# Antibody variants against bovine mannose-binding protein C

The target is the C-type lectin domain of mannose-binding protein C from Bos taurus.

Target sequence: VGKKAFFTNGKKMPFNEVKTLCAQFQGRVATPMNAEENRALKDLVTEEAFLGITDQETEGKFVDLTGKGVTYQNWNDGEPNNASPGEHCVTLLSDGTWNDIACSASFLTVCE

Starting antibody Fv, with each chain numbered sequentially: VH: EVQLVQSGAEVKKPGSSVKVSCKASGGNFRYLEISWVRQAPGQGLEWMGGIILIFGTLNYAQKFQGRVTITADESTSTAYMELSSLRSEDTAVYYCARDLEHFAVIPDDEASWGQGTLVTVSS VL: NFMLTQPHSVSESPGKTVTISCTRSSGSIGSSYVYWYQQRPGSAPTTVIYRNSNRQSGVPDRFSGSIDSSSNSASLTISGLKTEDEADYYCQSLDSSTEAEVFGGGTKLTVL

Computed backbone of the complex, before any changes:
């Protein structure tokens, strides 16, 4: 309690498979809730990784995996100013900023 | 902070096995990554293998494949390394160490090493 | 598989700066994180630098780690040398193709 752990197996896969794998470990896709968590994720991963944030329910409205709007955000400059159609998932870039992307692309698995 | 406390020194005969324990405290055991590293007298550090507990992933150095078995018991927060078919050149200090390769813990909890376990193999 | 090569020994006077190199024989030094360990005589190793350049808690800021892609090496730099810094120092990195950890041969630092 009061501690949060992020962990990766180093494998890249589409978002739904990342979600399933994290659930198998009784966790969920990593979702940073503040700057400290975002920095820890940035420092853990060496490649672009999926975050547990999507706009699959309502295009342009990014929510966590419980369906609640995200309060902490760290979007890359200029994105997703109008959440591009067809890009429903979010990744963490190597500089710690966020990018919207197709959920069918493969990116690193990081769980919490 | 995670603390690792190892079992005591052992004297073994050639051909036997040794099982060294590494008890973790101060953290959530399932979120640990534990490596086993040995150091023969006057020599450097030599990686033997490791376990990533939440994934159940085991990796062994090729040199020790077939002789080393790494296990863990979540109920006692203890990792184990067993080395079989002991030879005199297996005389070394054996360390467990918490790695940070696959985990980030918040608030930050850092790498740590056990105190070492001397295993002496002699007839 | 690769090797990490360190100088066998280095020495320097108190108050000066020393740099211990760690050269990777094949593949890029940047493909995996580099760790640095200090081992005083008769003691277990302790971690001083993790993930290339991060200091372990309690390690003085005069210890720093760096990566140099052009020489395919990592370096541990200790400024303001103190007699308590006299120890063996090991670098270590992961061979991601085999998931095996590789240690350098170690460097004995003498503070005169």
């Amino acid at each position: 309690v009061g501690k949060k752990a992020f962990f990766t197996n180093g494998k890249k896969m589409p978002f739904n498979e990342v979600k399933t794998l994290c659930a198998q470990f009784q966790g969920r896709v990593a979702t940073p809730m503040n700057a400290e968590e975002n920095r820890a994720l940035k420092d853990l991963v060496t490649e672009e990784a999926f975050l547990g944030i999507t706009d699959q329910e309502t295009e342009g409205k990014f929510v966590d995996l419980t369906g609640k709007g995200v309060t902490y955000q760290n979007w890359n400059d200029g994105e997703p100013n109008n959440a591009s159609p067809g890009e429903h998932c979010v990744t963490l870039l190597s500089d710690g900023t966020w990018n919207d992307i197709a959920c069918s692309a493969s990116f690193l698995t990081v769980c919490e | 902070e995670v603390q690792l406390v190892q079992s005591g020194a052992e004297v073994k005969k050639p051909g036997s096995s040794v099982k060294v324990s590494c008890k973790a405290s101060g953290g959530n055991f399932r979120y640990l990554e534990i490596s086993w590293v040995r150091q023969a007298p006057g020599q450097g550090l030599e990686w033997m293998g490791g376990i990533i507990l939440i994934f159940g992933t085991l990796n062994y150095a090729q040199k020790f494949q077939g002789r080393v078995t790494i296990t863990a018991d979540e109920s006692t927060s203890t990792a184990y390394m067993e080395l079989s078919s002991l030879r005199s050149e297996d005389t070394a200090v054996y360390y467990c160490a918490r790695d940070l390769e696959h985990f980030a813990v918040i608030p930050d909890d850092e790498a740590s090493w056990g105190q070492g376990t001397l295993v002496t193999v002699s007839s | 598989n690769f090797m990490l090569t360190q100088p066998h020994s280095v020495s320097e006077s108190p108050g000066k700066t020393v740099t211990i190199s760690c050269t990777r024989s094949s593949g890029s030094i940047g493909s995996s994180y580099v760790y640095w360990y200090q081992q005083r005589p008769g003691s277990a190793p302790t971690t001083v630098i993790y993930r290339n350049s991060n200091r372990q808690s309690g390690v003085p800021d005069r210890f720093s780690g760096s990566i140099d892609s052009s020489s395919n090496s990592a370096s541990l730099t200790i400024s303001g040398l103190k007699t308590e810094d006299e120890a063996d120092y090991y670098c270590q990195s992961l061979d991601s193709s085999t998931e095996a950890e590789v240690f350098g041969g170690g460097t004995k630092l003498t503070v005169l």

The structures and binding effects described here may be plausible, but all are computed and none is measured.

## 1. Heavy-chain V105L

Heavy-chain Val105, in CDR-H3, only grazes target Lys3, Lys4 and Ala5. Lengthening it to leucine is predicted to leave binding about the same. Leu105 rests against target Ala5, but this added contact apparently contributes little. The baseline, meaning the best design so far, keeps valine.

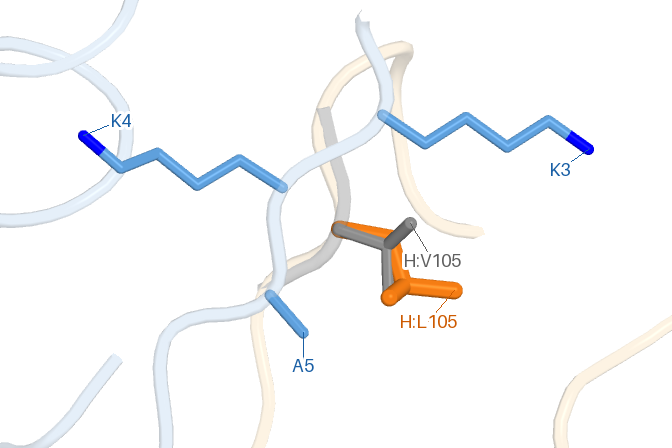
Heavy-chain V105L near target Lys3, Lys4 and Ala5, with the old side chain gray, the new one orange and target residues blue. Only one of the repeated predictions is pictured each time, with dashes for its possible hydrogen bonds; the description keeps to bonds found in a majority of the models.

## 2. Heavy-chain I54L

Heavy-chain Ile54, in CDR-H2, lies against the rings of target Phe7 and Phe25. The leucine mutant is expected to be a stronger binder and becomes the baseline.

Leu54 touches the same rings, while heavy-chain Arg30 loses its hydrogen bond to the backbone of target Phe25. The contacts do not explain the gain, though moving the side chain's branch point may ease its fit.

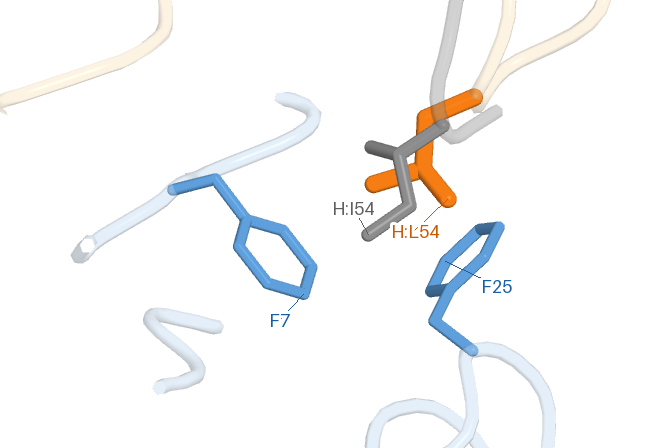
Heavy-chain I54L beside target Phe7 and Phe25.

## 3. Heavy-chain A104D

In CDR-H3, heavy-chain Ala104 makes a backbone-to-backbone hydrogen bond with target Phe6 and sits against target Leu44. Aspartate here is predicted to weaken binding greatly, so alanine stays.

The mutant cannot be placed reliably on the target, leaving its contacts unknown. A likely difficulty is that a larger, charged side chain must give up water to enter a tight, nonpolar space.

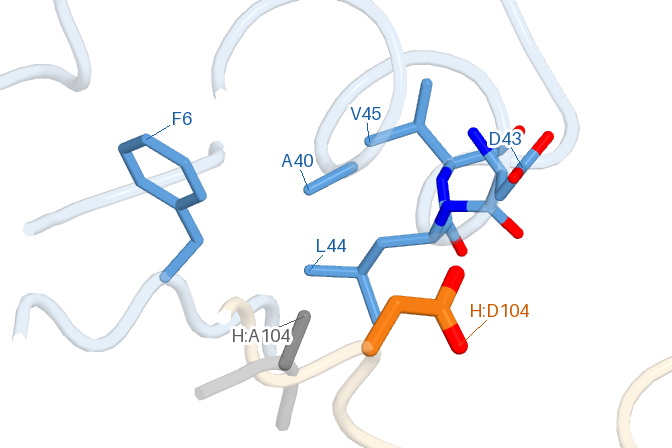
Heavy-chain A104D laid onto the baseline's pose, with target Phe6, Ala40, Asp43, Leu44 and Val45.

## 4. Heavy-chain H102Y

The backbone of heavy-chain His102, in CDR-H3, hydrogen-bonds with that of target Thr8. With tyrosine, expected affinity is essentially unchanged, and the baseline retains histidine. Tyr102 preserves the bond and also leans on Thr8, which suggests that the main chain matters more here than the choice of ring.

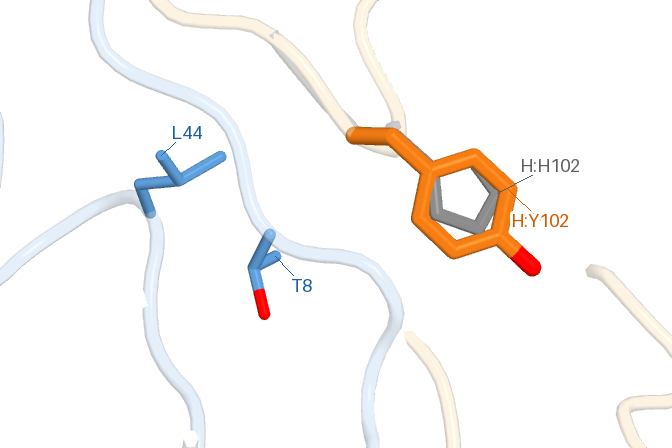
Heavy-chain H102Y with target Thr8 and Leu44.

## 5. Light-chain R51L

In the baseline, light-chain Arg51 of CDR-L2 hydrogen-bonds to the backbone of Asp43, in a target helix. Replacing it with leucine is predicted to impair binding, and the mutation is dropped. Leu51 only brushes Asp43, probably because a shorter, nonpolar side chain lacks both arginine's reach and its hydrogen-bond donors.

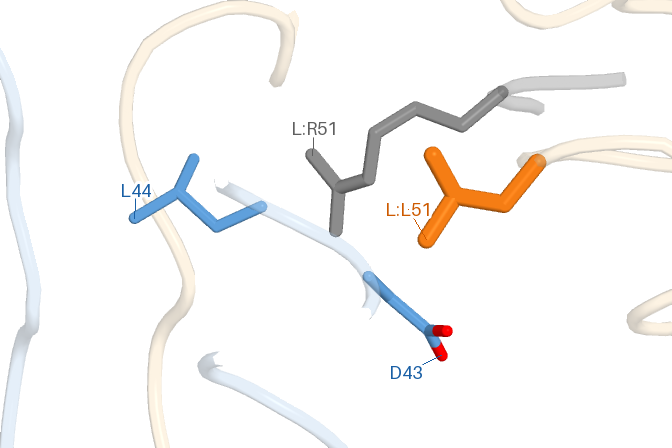
Light-chain R51L near target Asp43 and Leu44.

## 6. Heavy-chain R30L

Heavy-chain Arg30, in CDR-H1, has no lasting contact with the target in this baseline. The leucine mutant is about as likely to bind, by the model. Leu30 does not engage the target either, which may be why removing the charge matters so little. Arginine remains.

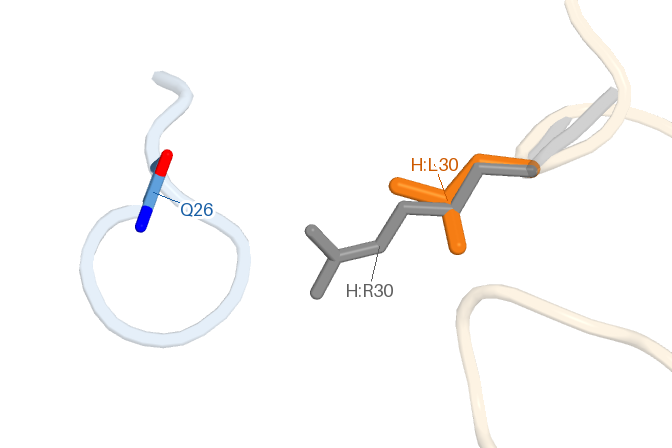
Heavy-chain R30L with target Gln26.

## 7. Heavy-chain I106E

Heavy-chain Ile106, in CDR-H3, shares a backbone hydrogen bond with target Lys4 and nestles among target Phe6, Glu36, Glu37 and Ala40. Glutamate is expected to reduce affinity and is not kept.

Glu106 loses these interactions and merely skims target Lys3 and Lys4. Its negative charge is probably repelled by the target glutamates and poorly suited to the nonpolar surface beside them.

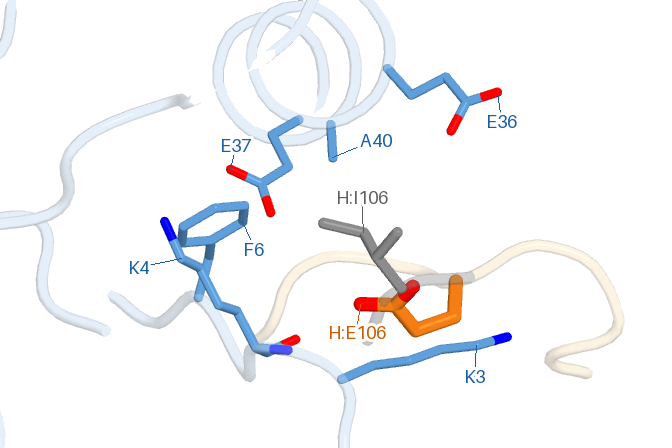
Heavy-chain I106E with target Lys3, Lys4, Phe6, Glu36, Glu37 and Ala40.

## 8. Heavy-chain F103I

Heavy-chain Phe103, in CDR-H3, rests on target Phe7. Exchanging its ring for isoleucine is predicted to strengthen binding, and this mutant becomes the baseline.

Ile103 still meets Phe7, while heavy-chain Leu54 loses contact with target Phe25, so no new contact accounts for the result. A beta-branched residue may favor the extended backbone with which its neighbors pair with the target strand.

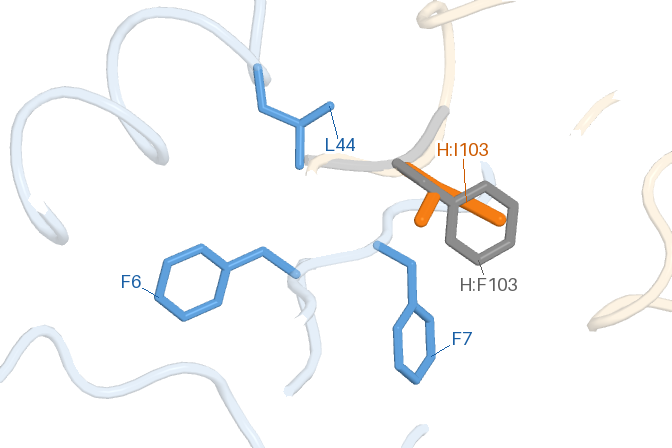
Heavy-chain F103I beside target Phe6, Phe7 and Leu44.

## 9. Heavy-chain A104W

Heavy-chain Ala104, bonded to the backbone of target Phe6 and touching target Leu44, now becomes tryptophan. The mutant is expected to be a much weaker binder, so the baseline stands.

Trp104 keeps the hydrogen bond and contacts target Phe6, Thr8, Leu44 and Val45. However, heavy-chain Ile106 loses target Glu36, and light-chain Tyr33 loses its hydrogen bond to target Asp43 and its packing against Leu44. The bulky ring seems to displace its neighbors. Together with the aspartate result, this suggests that the position has room for only a small residue.

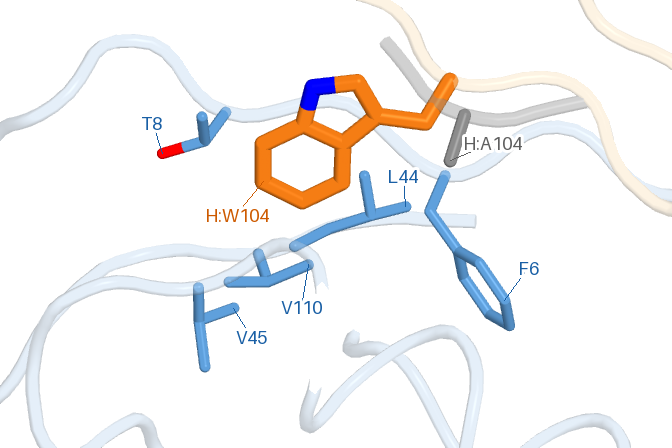
Heavy-chain A104W among target Phe6, Thr8, Leu44, Val45 and Val110.

## 10. Light-chain Y33H

Light-chain Tyr33, in CDR-L1, hydrogen-bonds to the backbone of target Asp43, Leu44 and Val45 and lies against target Leu44 and Thr46. Histidine is expected to enhance affinity and is carried forward.

His33 keeps all of these except the bond to Val45, and light-chain Arg51 gains packing against target Asp43. The smaller polar ring may let the light chain settle more comfortably around the end of the helix.

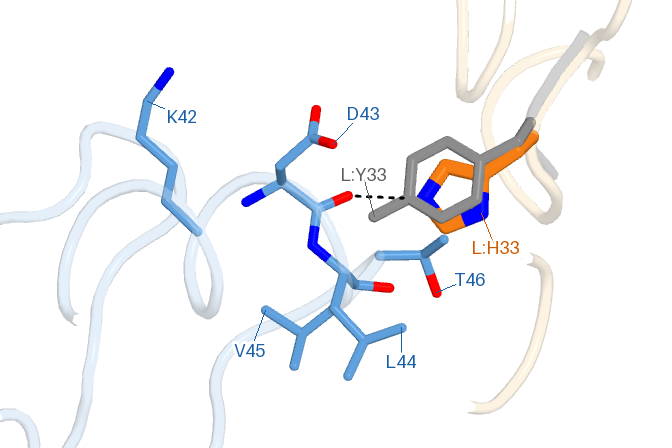
Light-chain Y33H with target Lys42, Asp43, Leu44, Val45 and Thr46.

## 11. Heavy-chain L58I

Heavy-chain Leu58 belongs to CDR-H2 but makes no persistent target contact. Isoleucine is predicted to have little effect on binding, and leucine stays. Ile58 is likewise unengaged, so the position probably lies outside the working interface.

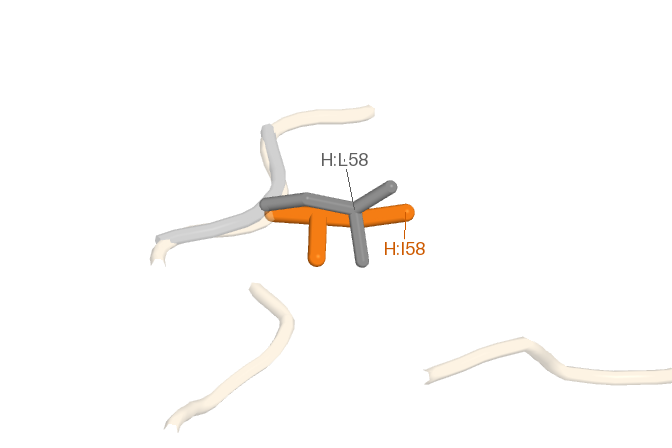
Heavy-chain L58I, with no target residue near enough to draw.

## 12. Heavy-chain P107G

Heavy-chain Pro107, in CDR-H3, has only glancing contact with target Lys3 and Glu36. The glycine mutant is more likely to bind, by the model, and becomes the baseline.

Gly107 just brushes Lys3. Next door, heavy-chain Ile106 gains packing against target Lys4 and loses it against Ala40, while light-chain Arg51 loses contact with target Leu44. The benefit may be indirect, with removal of proline's rigid ring allowing the loop to adjust.

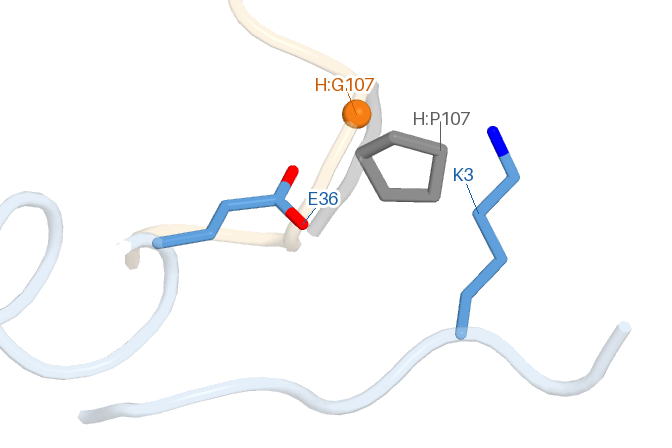
Heavy-chain P107G near target Lys3 and Glu36.

## 13. Heavy-chain Y31A

Heavy-chain Tyr31, in CDR-H1, leans against target Ala5. Trimming it to alanine is predicted to weaken binding, so tyrosine is retained. Ala31 holds no consistent contact with the target, presumably because a methyl group cannot span the distance that the ring covers.

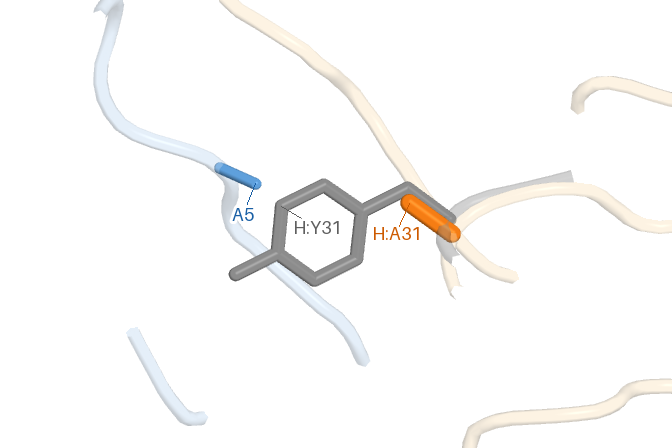
Heavy-chain Y31A with target Ala5.

## 14. Heavy-chain V105I

In the current baseline, heavy-chain Val105 sits against target Lys3. The isoleucine mutant is expected to bind about equally well and is not adopted. Ile105 only skims target Lys3, Lys4 and Ala5, while light-chain Arg51 regains target Leu44. As with leucine earlier, the position seems tolerant of a slightly larger aliphatic group.

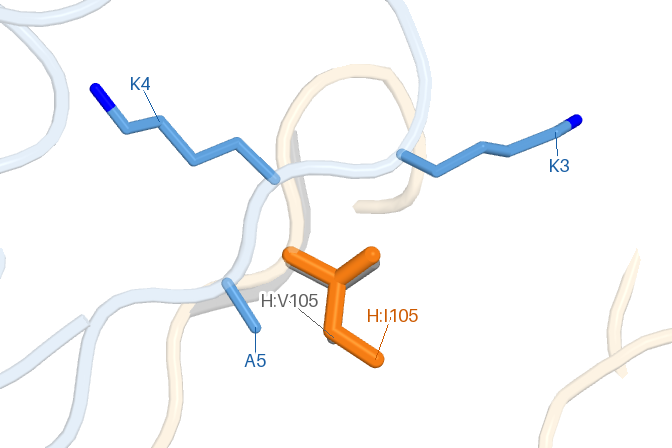
Heavy-chain V105I near target Lys3, Lys4 and Ala5.

## 15. Heavy-chain I103F

Heavy-chain Ile103 contacts target Phe7, and this mutation restores the original ring in a baseline that has since changed elsewhere. It is predicted to impair binding, so isoleucine stays. Phe103 also meets Phe7, leaving the contacts uninformative, but both directions of the swap favor isoleucine, perhaps for its shape or backbone preference.

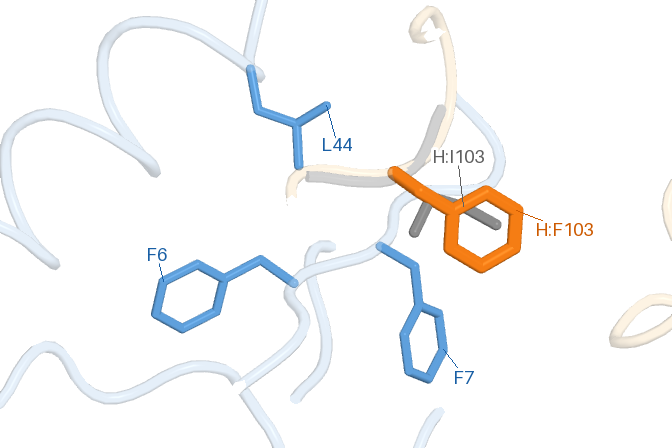
Heavy-chain I103F beside target Phe6, Phe7 and Leu44.

## The final design and what the target favors

The best design of the series carries heavy-chain I54L + F103I + P107G and light-chain Y33H. It is expected to be a much stronger binder than the start, and its interface is predicted with confidence.

Final sequences: VH: EVQLVQSGAEVKKPGSSVKVSCKASGGNFRYLEISWVRQAPGQGLEWMGGIILLFGTLNYAQKFQGRVTITADESTSTAYMELSSLRSEDTAVYYCARDLEHIAVIGDDEASWGQGTLVTVSS VL: NFMLTQPHSVSESPGKTVTISCTRSSGSIGSSHVYWYQQRPGSAPTTVIYRNSNRQSGVPDRFSGSIDSSSNSASLTISGLKTEDEADYYCQSLDSSTEAEVFGGGTKLTVL

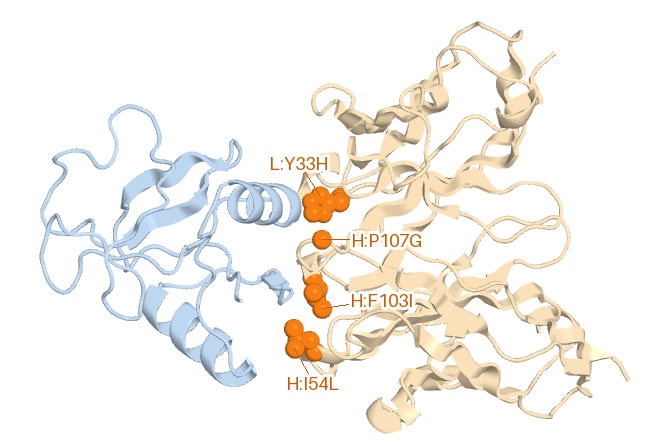
The final complex, with the target pale blue, the binder pale orange and side chains that differ from the start as orange spheres.

The predictions favor a CDR-H3 that runs along the target's N-terminal strand, with heavy-chain His102, Ala104 and Ile106 making backbone hydrogen bonds to target Thr8, Phe6 and Lys4, respectively. Within this loop they favor a small side chain at 104, a hydrophobic one at 106, isoleucine over phenylalanine at 103, and glycine over proline at 107. Positions 102 and 105 tolerate the similar residues tried.

Around the loop, the model favors aliphatic and aromatic cover. Heavy-chain Leu54 joins Ile103 against target Phe7, and heavy-chain Tyr31 reaches target Ala5. Heavy-chain Phe55 contacts target Phe7, Thr8, Asn9 and Phe25, although no mutant tests it.

Near target Asp43, polar light-chain residues are preferred. His33 bonds to its backbone, Arg51 forms a salt bridge with it, and the untested Asn54 adds a hydrogen bond.

The predictions argue against acidic residues at heavy-chain 104 or 106, bulk at heavy-chain 104, removing the ring at heavy-chain 31, and a nonpolar replacement for light-chain Arg51. Extra contacts at one position are a poor guide to predicted affinity when they come at the expense of neighboring interactions.